Biochemist: What is the target, and which antibody do we start from? Here are the sequences, each numbered sequentially along its chain.
Target: MSSIPLAAIKWHDLPASDIRIAETGISLVIAPYNEASCSYEPRVLRITNAQTISFNMTGTVSAKDLSSMEISTFTYSTAPSGRITGTIGLLPGQAGFWELSFSDAQWELTDA
Starting antibody, VH then VL: VH: EVQLVQSGPELKKPGASVKVSCKASGYAFTYFTINWVRQAPGQGLEWMGWIRAGSGSTTYADDFKGRFVFSLDTSVSTAYLQISSLKAEDTAVYYCERRMYGSNWGQGTLVTVSS VL: DIQVTQSPSSLSASVGDRVTITCITSTDVADGINWYQQKPGKVPKLLISGASSLQPGVPSRFSGSGSGTDFTLTISSLQPEDVATYYCLQSKYSPRTFGQGTKVEIK

The two are predicted to dock like this:
């Protein structure tokens, strides 16, 4: 299995960690819970080759928040090419909000 | 299997302090956020804030900044709510809640503040 | 803080009726709304997360819809065991905010 469909994940309230923003793109680890197996199934989301990337932060964020974030919302639309445009909302542990936005990007969701 | 077991009811006088415990089991404690929710008698639910079990980072709703302190003891998978300088209006049921697939609530802890 | 207004505050309906409860937020929260049920004397229970995702074990007569600022919880055919107070929670932004609740009763 090369990539898990984005629609297979219930994004609201997911733990997120290992958030990286670099020239190669955005990546983060999410930890969906599988009720049947009573276990977490870590996944790596990668957003690459975006036409634009932007992020907006409010509030105070500590370095520890990067390992202890929560997905607030993930909204996106899929182009006929399979590329996506969307926004990932993230809740740090301290008061604040991060939005990571991208346009016309490639994406991959794989086992961690 | 996931359980949040809270400490028993408390009867306190104004000006005292109380510490409510919330012991978690059945999951990897440090991966989750513990929310605290208040419900005054006959009233609705109020979100008080949270603590990230992994980092210890906290957020408090405005009405709960100051006298309300969240803490953890990860060695025993337990979250705490401490309320200092208790007032009569602090009388309520206090819930801890773990957010993730489903919502796991503690049974609630009644704190009664009375002269 | 984001204000969350539920309506109605209470309602009374017959078994089998379709019931709708609305939740309006003061700002766009995308799909960041959860719905809870609290039966008398019980702890709250999550029914719907992310506006429309039905939780495991929740009867299919419950559904949620909406995005942005306007959200609904629907009970397609009210049953006696659905007597409860229902709360929406804005959970896109911190601090999270509960609506004031909607008490549902049987006529």
């Amino acid at each position: 299995m090369s990539s898990i469909p984005l629609a297979a994940i219930k994004w609201h309230d997911l733990p997120a960690s290992d958030i990286r923003i670099a020239e190669t793109g955005i990546s983060l680890v999410i930890a969906p819970y599988n009720e049947a197996s009573c276990s977490y199934e870590p996944r790596v989301l990668r957003i690459t080759n975006a036409q634009t990337i932007s992020f907006n932060m409010t509030g105070t964020v500590s370095a520890k928040d990067l390992s202890s974030m929560e997905i607030s919302t993930f909204t996106y639309s899929t182009a006929p090419s399979g590329r996506i445009t969307g926004t990932i909302g993230l809740l740090p542990g301290q008061a604040g909000f991060w939005e990571l936005s991208f346009s016309d990007a490639q994406w991959e969701l794989t086992d961690a | 299997e996931v359980q949040l077991v809270q400490s028993g009811p408390e009867l306190k006088k104004p000006g005292a302090s109380v510490k409510v415990s919330c012991k978690a089991s059945g999951y990897a404690f440090t991966y989750f956020t513990i929310n605290w929710v208040r419900q005054a008698p006959g009233q609705g639910l109020e979100w008080m804030g949270w603590i990230r079990a992994g980092s210890g980072s906290t957020t408090y709703a405005d009405d709960f900044k100051g006298r309300f302190v969240f803490s953890l003891d990860t060695s025993v998978s337990t979250a705490y709510l401490q309320i200092s300088s208790l007032k009569a209006e602090d009388t309520a049921v206090y819930y801890c809640e773990r957010r993730m697939y489903g919502s796991n609530w503690g049974q609630g802890t009644l704190v009664t503040v009375s002269s | 803080d984001i204000q969350v207004t539920q309506s109605p505050s209470s309602l009374s309906a017959s078994v089998g009726d379709r019931v709708t409860i609305t939740c309006i937020t003061s700002t766009d929260v995308a799909d960041g709304i959860n719905w809870y049920q609290q039966k008398p004397g019980k702890v709250p229970k999550l029914l719907i997360s992310g506006a429309s995702s039905l939780q495991p074990g929740v009867p299919s007569r419950f559904s949620g819809s909406g995005s942005g600022t306007d959200f609904t919880l629907t009970i397609s055919s009210l049953q006696p065991e659905d007597v409860a107070t229902y709360y929406c929670l804005q959970s896109k932004y911190s601090p999270r905010t509960f609506g004031q609740g909607t008490k549902v009763e049987i006529k």

Structural biologist: The target is a DUF3859 domain-containing protein from Xanthomonadales, possibly shown as just one domain. DUF marks a domain of unknown function. All the structures here, and all the verdicts on binding, are computed rather than measured, so whether any of these antibodies really binds is unknown.

Biochemist: What does the site look like?

Structural biologist: It is a mixed surface. Target Asp13, Asp65 and Glu70 supply negative charge, while His12, Pro15, Tyr40, Leu91 and Phe97 offer rings and greasy patches. A loop from Pro92 to Ala95 exposes backbone that can hydrogen-bond. In the starting model, VH Arg52 and Arg99 and VL Arg96 face the acids, VH Trp50 and Thr59 meet the loop, and VL Lys92 and Tyr93 lie against Phe97.

Biochemist: Take VL Pro56 to Leu, in CDR-L2. What is the expected binding relative to the parent sequence?

Structural biologist: Likely comparable to the parent sequence, which stays as it is. Pro56 only grazes target Glu35, and Leu56 does the same. VH Tyr101 loses its packing on Glu35, at no predicted cost. My inference is that position 56 sits too far out for a change of greasy side chain to matter.

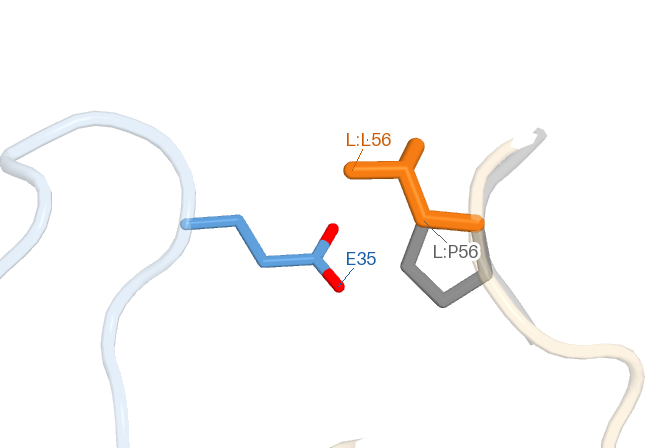
VL Pro56 to Leu near target Glu35, with the old side chain in gray, the new one in orange and the target residue in blue. Dashes in these pictures mark polar contacts in a single prediction; a bond that most other predictions lack is treated as absent in the text.

Biochemist: Next, three VH mutations together: Tyr31 to Asn in CDR-H1, Trp50 to Phe in CDR-H2 and Tyr101 to Val in CDR-H3. What is the net effect?

Structural biologist: A large net loss in predicted binding, so the parent sequence is kept. Trp50 packs on target Leu91 and its side chain hydrogen-bonds to the backbone of Gly93; Phe50 holds no steady contact. Val101 still packs on Tyr33 and Glu35, and Asn31 touches Pro15 as lightly as Tyr31 does. Phenylalanine is aromatic but cannot hydrogen-bond through its side chain, which may be part of the problem. With three mutations at once, the blame can't be assigned.

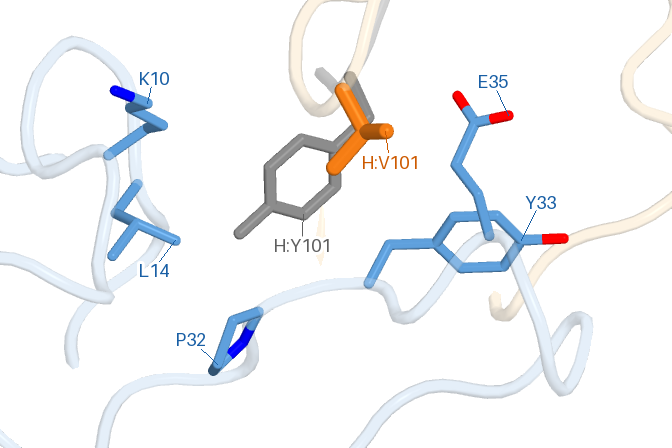
VH Tyr101 to Val, with target Lys10, Leu14, Pro32, Tyr33 and Glu35.

Biochemist: And VH Thr58 to Asn, in CDR-H2? Is that variant predicted to bind more strongly?

Structural biologist: No, its predicted binding is comparable, and the parent sequence stands. Thr58 lies lightly along target Gly93, Gln94 and Ala95; Asn58 keeps the first two of those touches. Both side chains are small and polar, which probably explains the similar result. VH Tyr31 also picks up packing on Tyr40, without a predicted gain.

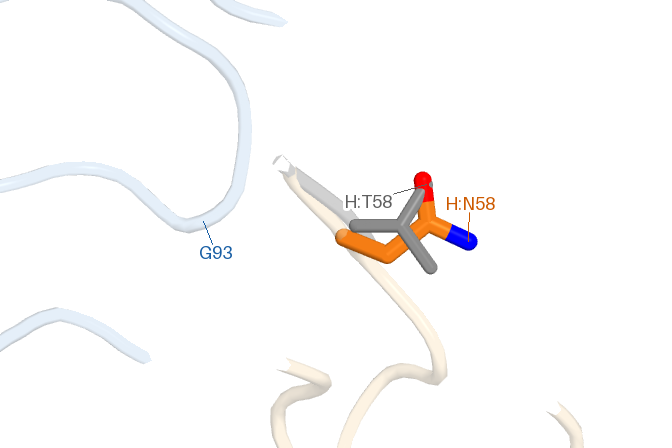
VH Thr58 to Asn beside target Gly93.

Biochemist: Now VH Phe32 to Val, Arg52 to Thr and Arg99 to Lys, one in each heavy-chain CDR. Does the target get a stronger partner?

Structural biologist: No, a much weaker one by prediction, and the parent sequence remains. Arg52 forms a salt bridge with target Glu70, and its side chain hydrogen-bonds to the backbone of Ser68, Leu91 and Pro92. Thr52 merely brushes Ser68 and Gly93. Val32 also loses most of Phe32's packing on Tyr40. Lys99, by contrast, keeps the salt bridge with Asp13 and adds one with Glu70. I suspect the missing charge at 52 hurts, but the variant doesn't isolate it.

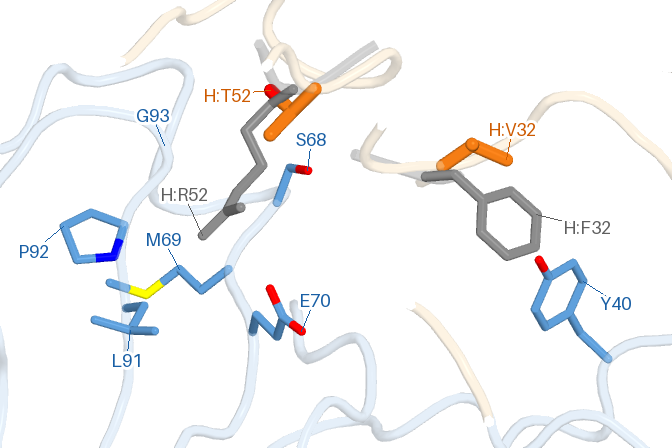
VH Arg52 to Thr and Phe32 to Val, with target Tyr40, Ser68, Met69, Glu70, Leu91, Pro92 and Gly93.

Biochemist: What about VH Arg99 to Ser in CDR-H3, with VL Ser53 to His in CDR-L2 and VL Tyr93 to Lys in CDR-L3?

Structural biologist: Predicted binding is likely impaired relative to the parent sequence, which is retained. Arg99 packs on target Asp13 and forms a salt bridge with it, whereas Ser99 makes no steady contact. His53 still just touches Lys10, and Lys93 still packs on Phe97. The plainest inference is that an uncharged serine leaves Asp13 without its partner, though the mutations aren't separated.

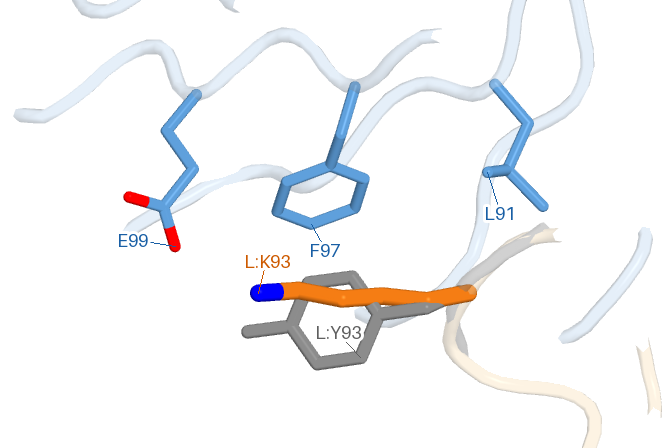
VL Tyr93 to Lys, with target Leu91, Phe97 and Glu99.

Biochemist: Then a single mutation in CDR-L3, VL Ser91 to Arg. What is the net effect on predicted binding?

Structural biologist: A net loss, and a large one in the predictions, so the parent sequence carries on. Ser91 hydrogen-bonds to target His12. With Arg91 the model finds no reliable placement for the antibody, so there are no new contacts to interpret. Since this is the only change, the position itself is sensitive. An added positive charge is probably unwelcome beside VL Lys92 and Arg96.

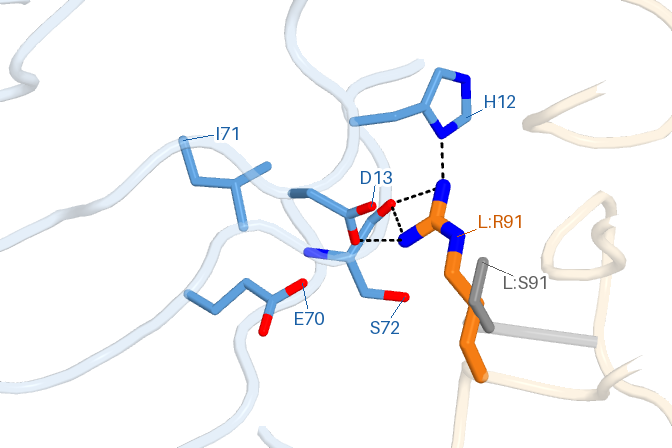
VL Ser91 to Arg, with target His12, Asp13, Glu70, Ile71 and Ser72.

Biochemist: Consider VH Trp50 to His and VH Met100 to Trp, in CDR-H2 and CDR-H3, plus VL Asp31 to His in CDR-L1. Is this variant predicted to bind more strongly?

Structural biologist: No, it is predicted to bind far more weakly, and the parent sequence is unchanged. Trp100 packs on target Leu14, Pro15, Pro32 and Tyr33, where Met100 reaches only Pro15. Yet His50 barely meets Gly93, giving up the packing on Leu91 and the hydrogen bond. VL His31 makes only light touches on Thr73 and Thr75. Perhaps the smaller ring at 50 costs more than the extra bulk at 100 returns, but the mutations come as a set.

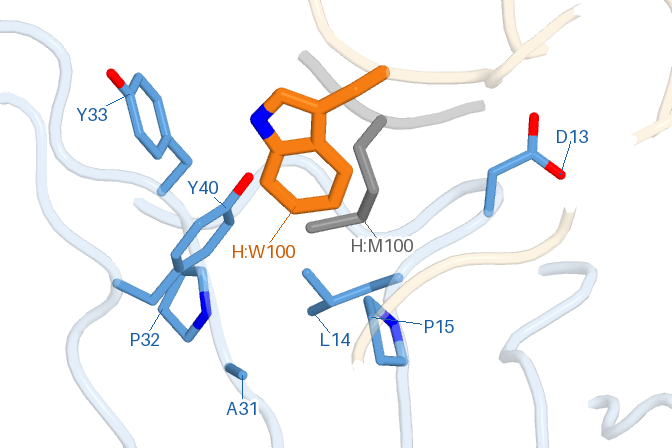
VH Met100 to Trp, with target Asp13, Leu14, Pro15, Ala31, Pro32, Tyr33 and Tyr40.

Biochemist: How about VH Phe32 to Asn and Ser55 to Arg, in CDR-H1 and CDR-H2, with VL Arg96 to Ser in CDR-L3? A stronger partner than the parent sequence?

Structural biologist: No, a weaker one is predicted, and the parent sequence stays. Phe32 packs on target Tyr40, but Asn32 has no steady contact. Arg55 still packs on Lys64, as Ser55 does. VL Arg96 bridges to Asp13 and Glu70, and Ser96 contacts neither. Losing a positive charge opposite two acids is a reasonable explanation, though not a proven one in a triple change.

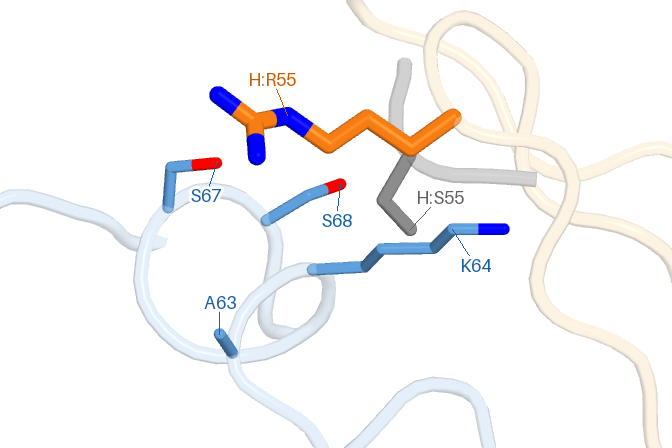
VH Ser55 to Arg, with target Ala63, Lys64, Ser67 and Ser68.

Biochemist: Next, VH Ser57 to Val and Thr59 to Val in CDR-H2, with VH Gly102 to Ser in CDR-H3. What do you expect?

Structural biologist: Predicted binding is likely impaired relative to the parent sequence, and severely, so nothing is carried forward. Ser57 hydrogen-bonds to target Asp65 and packs on Gly93. The side chain of Thr59 hydrogen-bonds to the backbone of Gly93 and Ala95. Gly102 has no steady contact. The variant's placement is unreliable, so its own contacts say nothing. Valine can't replace those side-chain hydrogen bonds, which may contribute.

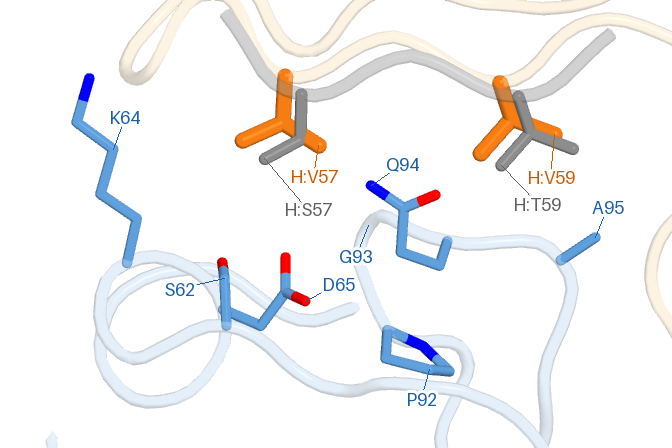
VH Ser57 to Val and Thr59 to Val, with target Ser62, Lys64, Asp65, Pro92, Gly93, Gln94 and Ala95.

Biochemist: Now VH Thr58 to Val in CDR-H2 and VH Met100 to Ser in CDR-H3, together with VL Ser91 to Phe in CDR-L3. The net effect?

Structural biologist: A net gain in predicted binding, and this variant becomes the new parent sequence. Phe91 packs on target His12 in place of serine's hydrogen bond. Ser100 gives up packing on Pro15, and its side chain hydrogen-bonds to the backbone of Asp13. Val58 touches Gly93 and Gln94 lightly. Elsewhere, VH Thr33 gains a hydrogen bond to Glu70, while Ser57 loses its bond to Asp65. Phe91 is bulky too, so size alone can't explain why Arg91 fails; an uncharged ring beside the His12 ring seems to suit the spot better. The gain still belongs to the trio.

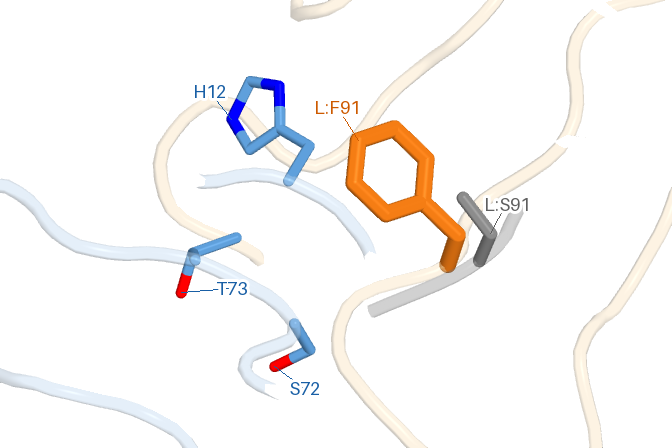
VL Ser91 to Phe, with target His12, Ser72 and Thr73.

Biochemist: From that parent sequence, take VH Thr33 to Ser in CDR-H1, VH Thr59 to Glu in CDR-H2 and VL Gly32 to Val in CDR-L1. Is stronger binding predicted?

Structural biologist: No, it is predicted to bind far more weakly, and the parent sequence holds. Thr33 hydrogen-bonds to target Glu70, Thr59 to the backbone of Gly93, and VL Gly32 just touches Thr73. The model can't place this variant dependably, so the contacts don't explain the failure or single out a mutation.

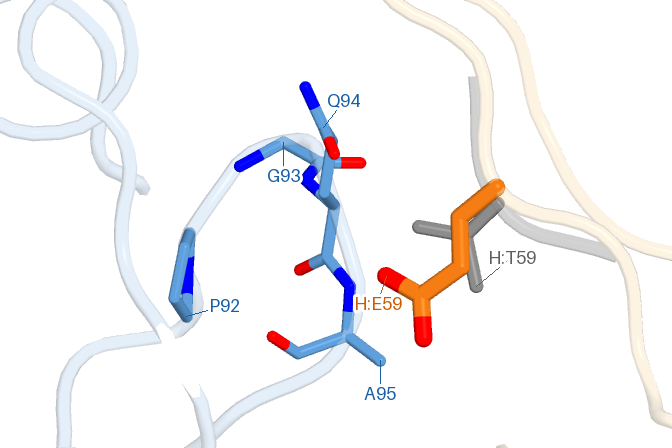
VH Thr59 to Glu, laid onto the earlier design's pose, with target Pro92, Gly93, Gln94 and Ala95.

Biochemist: Suppose Thr59 to Glu and VL Gly32 to Val come instead with VH Gly102 to Asp in CDR-H3, leaving Thr33 alone. Is that a stronger partner?

Structural biologist: Yes, a stronger one by prediction, and it becomes the parent sequence. The side chain of Glu59 hydrogen-bonds to the backbone of target Gln94 and Ala95 and packs on Gln94. VL Val32 packs on His12, and Asp102 lightly touches Tyr40. The whole pose shifts: VH Arg52 gains a salt bridge with Asp65, while Trp50 trades Leu91 for packing on Gly93. Glutamate's longer polar side chain probably suits the loop's exposed backbone. Neither Glu59 nor Val32 is ruinous in itself, then, but their separate contributions remain unknown.

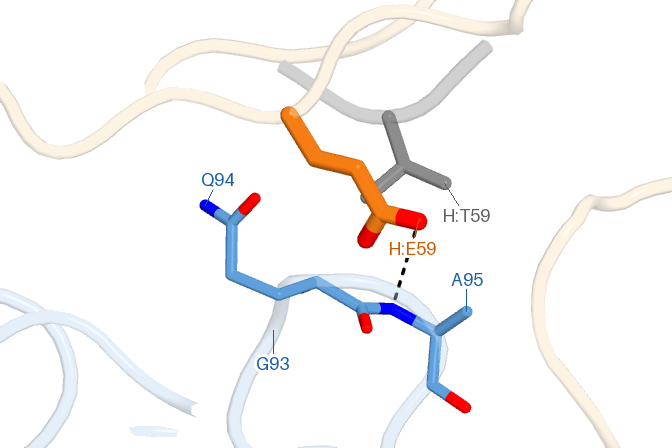
VH Thr59 to Glu, with target Gly93, Gln94 and Ala95.

Biochemist: And VH Tyr31 to Leu, by itself in CDR-H1?

Structural biologist: Predicted binding is likely comparable to the parent sequence, which is kept. Tyr31 packs on target Ala31; Leu31 touches Ala31 and Pro15 only lightly. Both side chains can sit against small greasy residues, which may be why little changes.

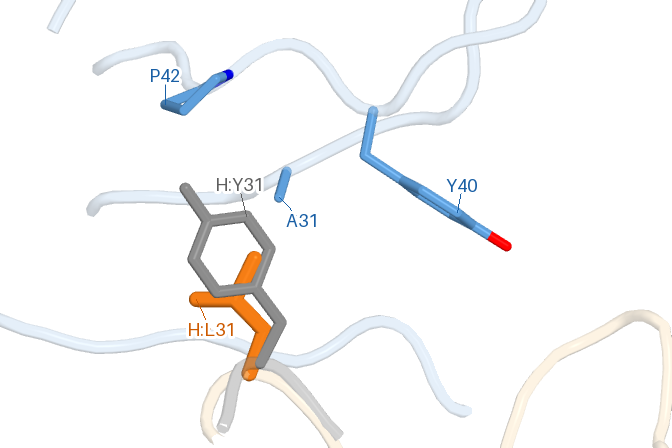
VH Tyr31 to Leu, with target Ala31, Tyr40 and Pro42.

Biochemist: Then VH Phe32 to Ser in CDR-H1, VH Arg52 to Tyr in CDR-H2 and VL Lys92 to Met in CDR-L3. What is the net effect?

Structural biologist: A large net loss in predicted binding; the parent sequence stays. Phe32 packs on target Pro15 and Tyr40. Arg52 bridges to Asp65 and Glu70 and hydrogen-bonds to nearby backbone. VL Lys92 uses its own backbone to hydrogen-bond to Ser72, and packs on Thr73 and Phe97. No trustworthy pose emerges for the variant. Tyrosine lacks the positive charge those acids face, a likely but unisolated factor.

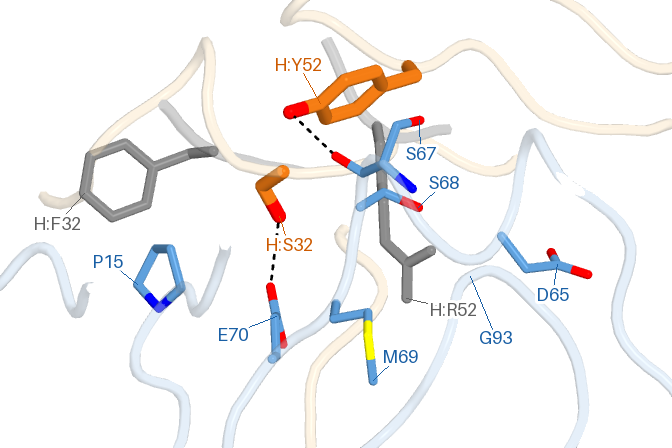
VH Arg52 to Tyr and Phe32 to Ser, with target Pro15, Asp65, Ser67, Ser68, Met69, Glu70 and Gly93.

Biochemist: What if VH Arg52 becomes Lys, alongside VH Arg99 to Gln in CDR-H3 and VL Phe91 to Asp in CDR-L3? Is stronger or weaker binding predicted?

Structural biologist: Much weaker binding is predicted, and the parent sequence is untouched. Arg99 now bridges to both target Asp13 and Glu70, and VL Phe91 packs on His12 and Asp13. The variant has no dependable pose. Lys52 keeps its charge, but Gln99 loses one and Asp91 puts a negative charge near Asp13. That poorer charge match is my best inference, with no way to rank the three.

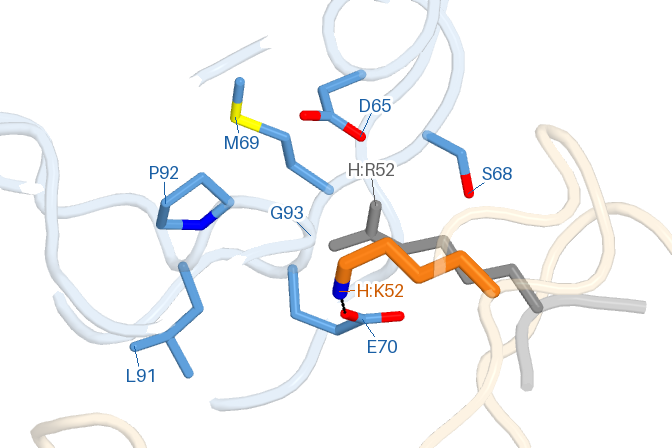
VH Arg52 to Lys, with target Asp65, Ser68, Met69, Glu70, Leu91, Pro92 and Gly93.

Biochemist: Here is a single mutation in CDR-L3: VL Ser94 to Gly. Would it give the target a stronger partner?

Structural biologist: No, a far weaker one in the predictions, so the parent sequence remains. Ser94 only skims target Leu91 and Ala95, and those contacts don't explain so large a drop. The variant isn't placed reliably either. Glycine makes a backbone more flexible, so the loop may lose its shape, but that is conjecture.

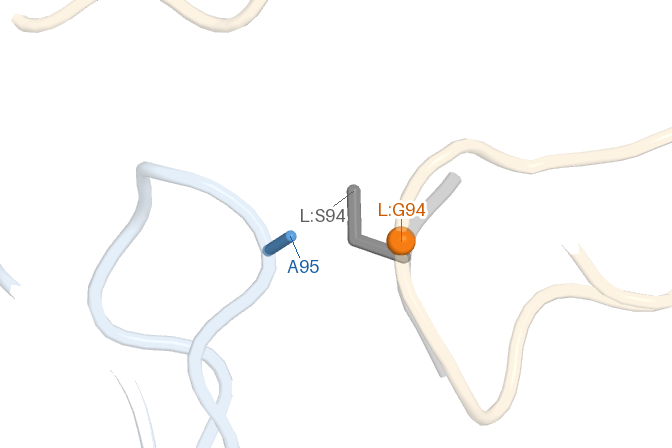
VL Ser94 to Gly, laid onto the earlier design's pose, with target Ala95.

Biochemist: Let's return to VH Thr33 to Ser, this time alone. What is expected?

Structural biologist: Predicted binding is likely improved relative to the parent sequence, so the mutation is carried forward. Ser33 keeps the hydrogen bond to target Glu70. The new contacts are next door: the side chain of VH Tyr31 hydrogen-bonds to the backbone of Pro15 and Ala31, and also packs on Pro15. Serine is slightly smaller than threonine, which may let CDR-H1 settle closer. The same mutation sits in a failed trio earlier, so its effect may depend on its company.

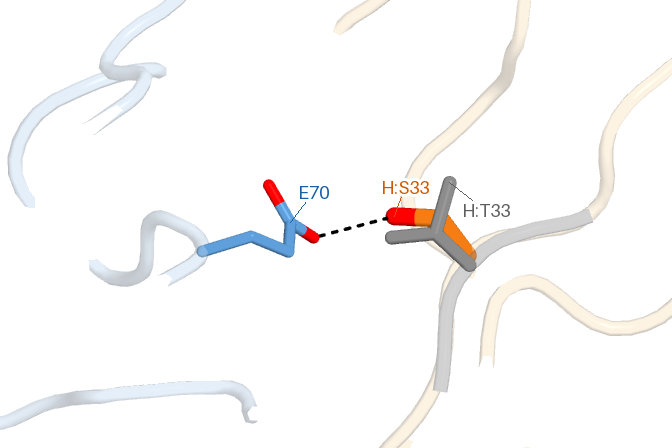
VH Thr33 to Ser beside target Glu70.

Biochemist: So which sequence is the overall best?

Structural biologist: This last variant. Its predicted binding is far better than the starting antibody's, and its modelled interface is confident. It carries VH Thr33 to Ser, Thr58 to Val, Thr59 to Glu, Met100 to Ser and Gly102 to Asp, with VL Gly32 to Val and Ser91 to Phe.
Final antibody, VH then VL: VH: EVQLVQSGPELKKPGASVKVSCKASGYAFTYFSINWVRQAPGQGLEWMGWIRAGSGSVEYADDFKGRFVFSLDTSVSTAYLQISSLKAEDTAVYYCERRSYDSNWGQGTLVTVSS VL: DIQVTQSPSSLSASVGDRVTITCITSTDVADVINWYQQKPGKVPKLLISGASSLQPGVPSRFSGSGSGTDFTLTISSLQPEDVATYYCLQFKYSPRTFGQGTKVEIK

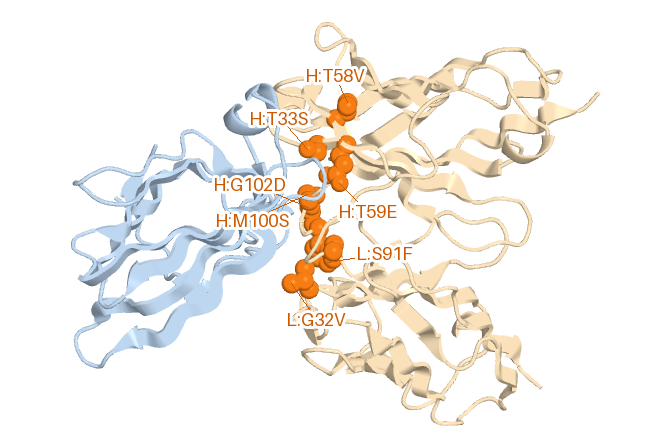
The whole final complex, with the target in pale blue, the antibody in pale orange and the side chains that differ from the start as orange spheres.

Biochemist: What does this target want from a binder?

Structural biologist: The predictions favor positive charge facing the acids: arginine at VH 52 for target Asp65 and Glu70, at VH 99 for Asp13 and Glu70, and at VL 96 for Asp13. Every variant that replaces one of these is predicted to be weaker, even with lysine at 52 or 99, though always alongside other mutations.

Around the 93 to 95 loop, they favor tryptophan at VH 50 and a side chain that can hydrogen-bond at VH 59. Glutamate appears in the best design there, while valine appears only in a failed trio. At VH 33, a small hydroxyl side chain keeps its bond to Glu70, and serine is predicted to do better than threonine in the one direct comparison.

Aromatic rings suit VH 32, against Pro15 and Tyr40, and VL 91, against His12. At VL 91, arginine fails alone and aspartate fails in company, so charge looks best avoided. VH Tyr31 earns its place in the final model, although leucine is comparable in the earlier parent sequence.

Some positions are forgiving: VL 56 accepts leucine, and VH 58 accepts asparagine. But light contact doesn't guarantee tolerance, because glycine at VL 94 is predicted to be very damaging. The predictions favor keeping serine there, and keeping the charge match with the acids before adding bulk elsewhere.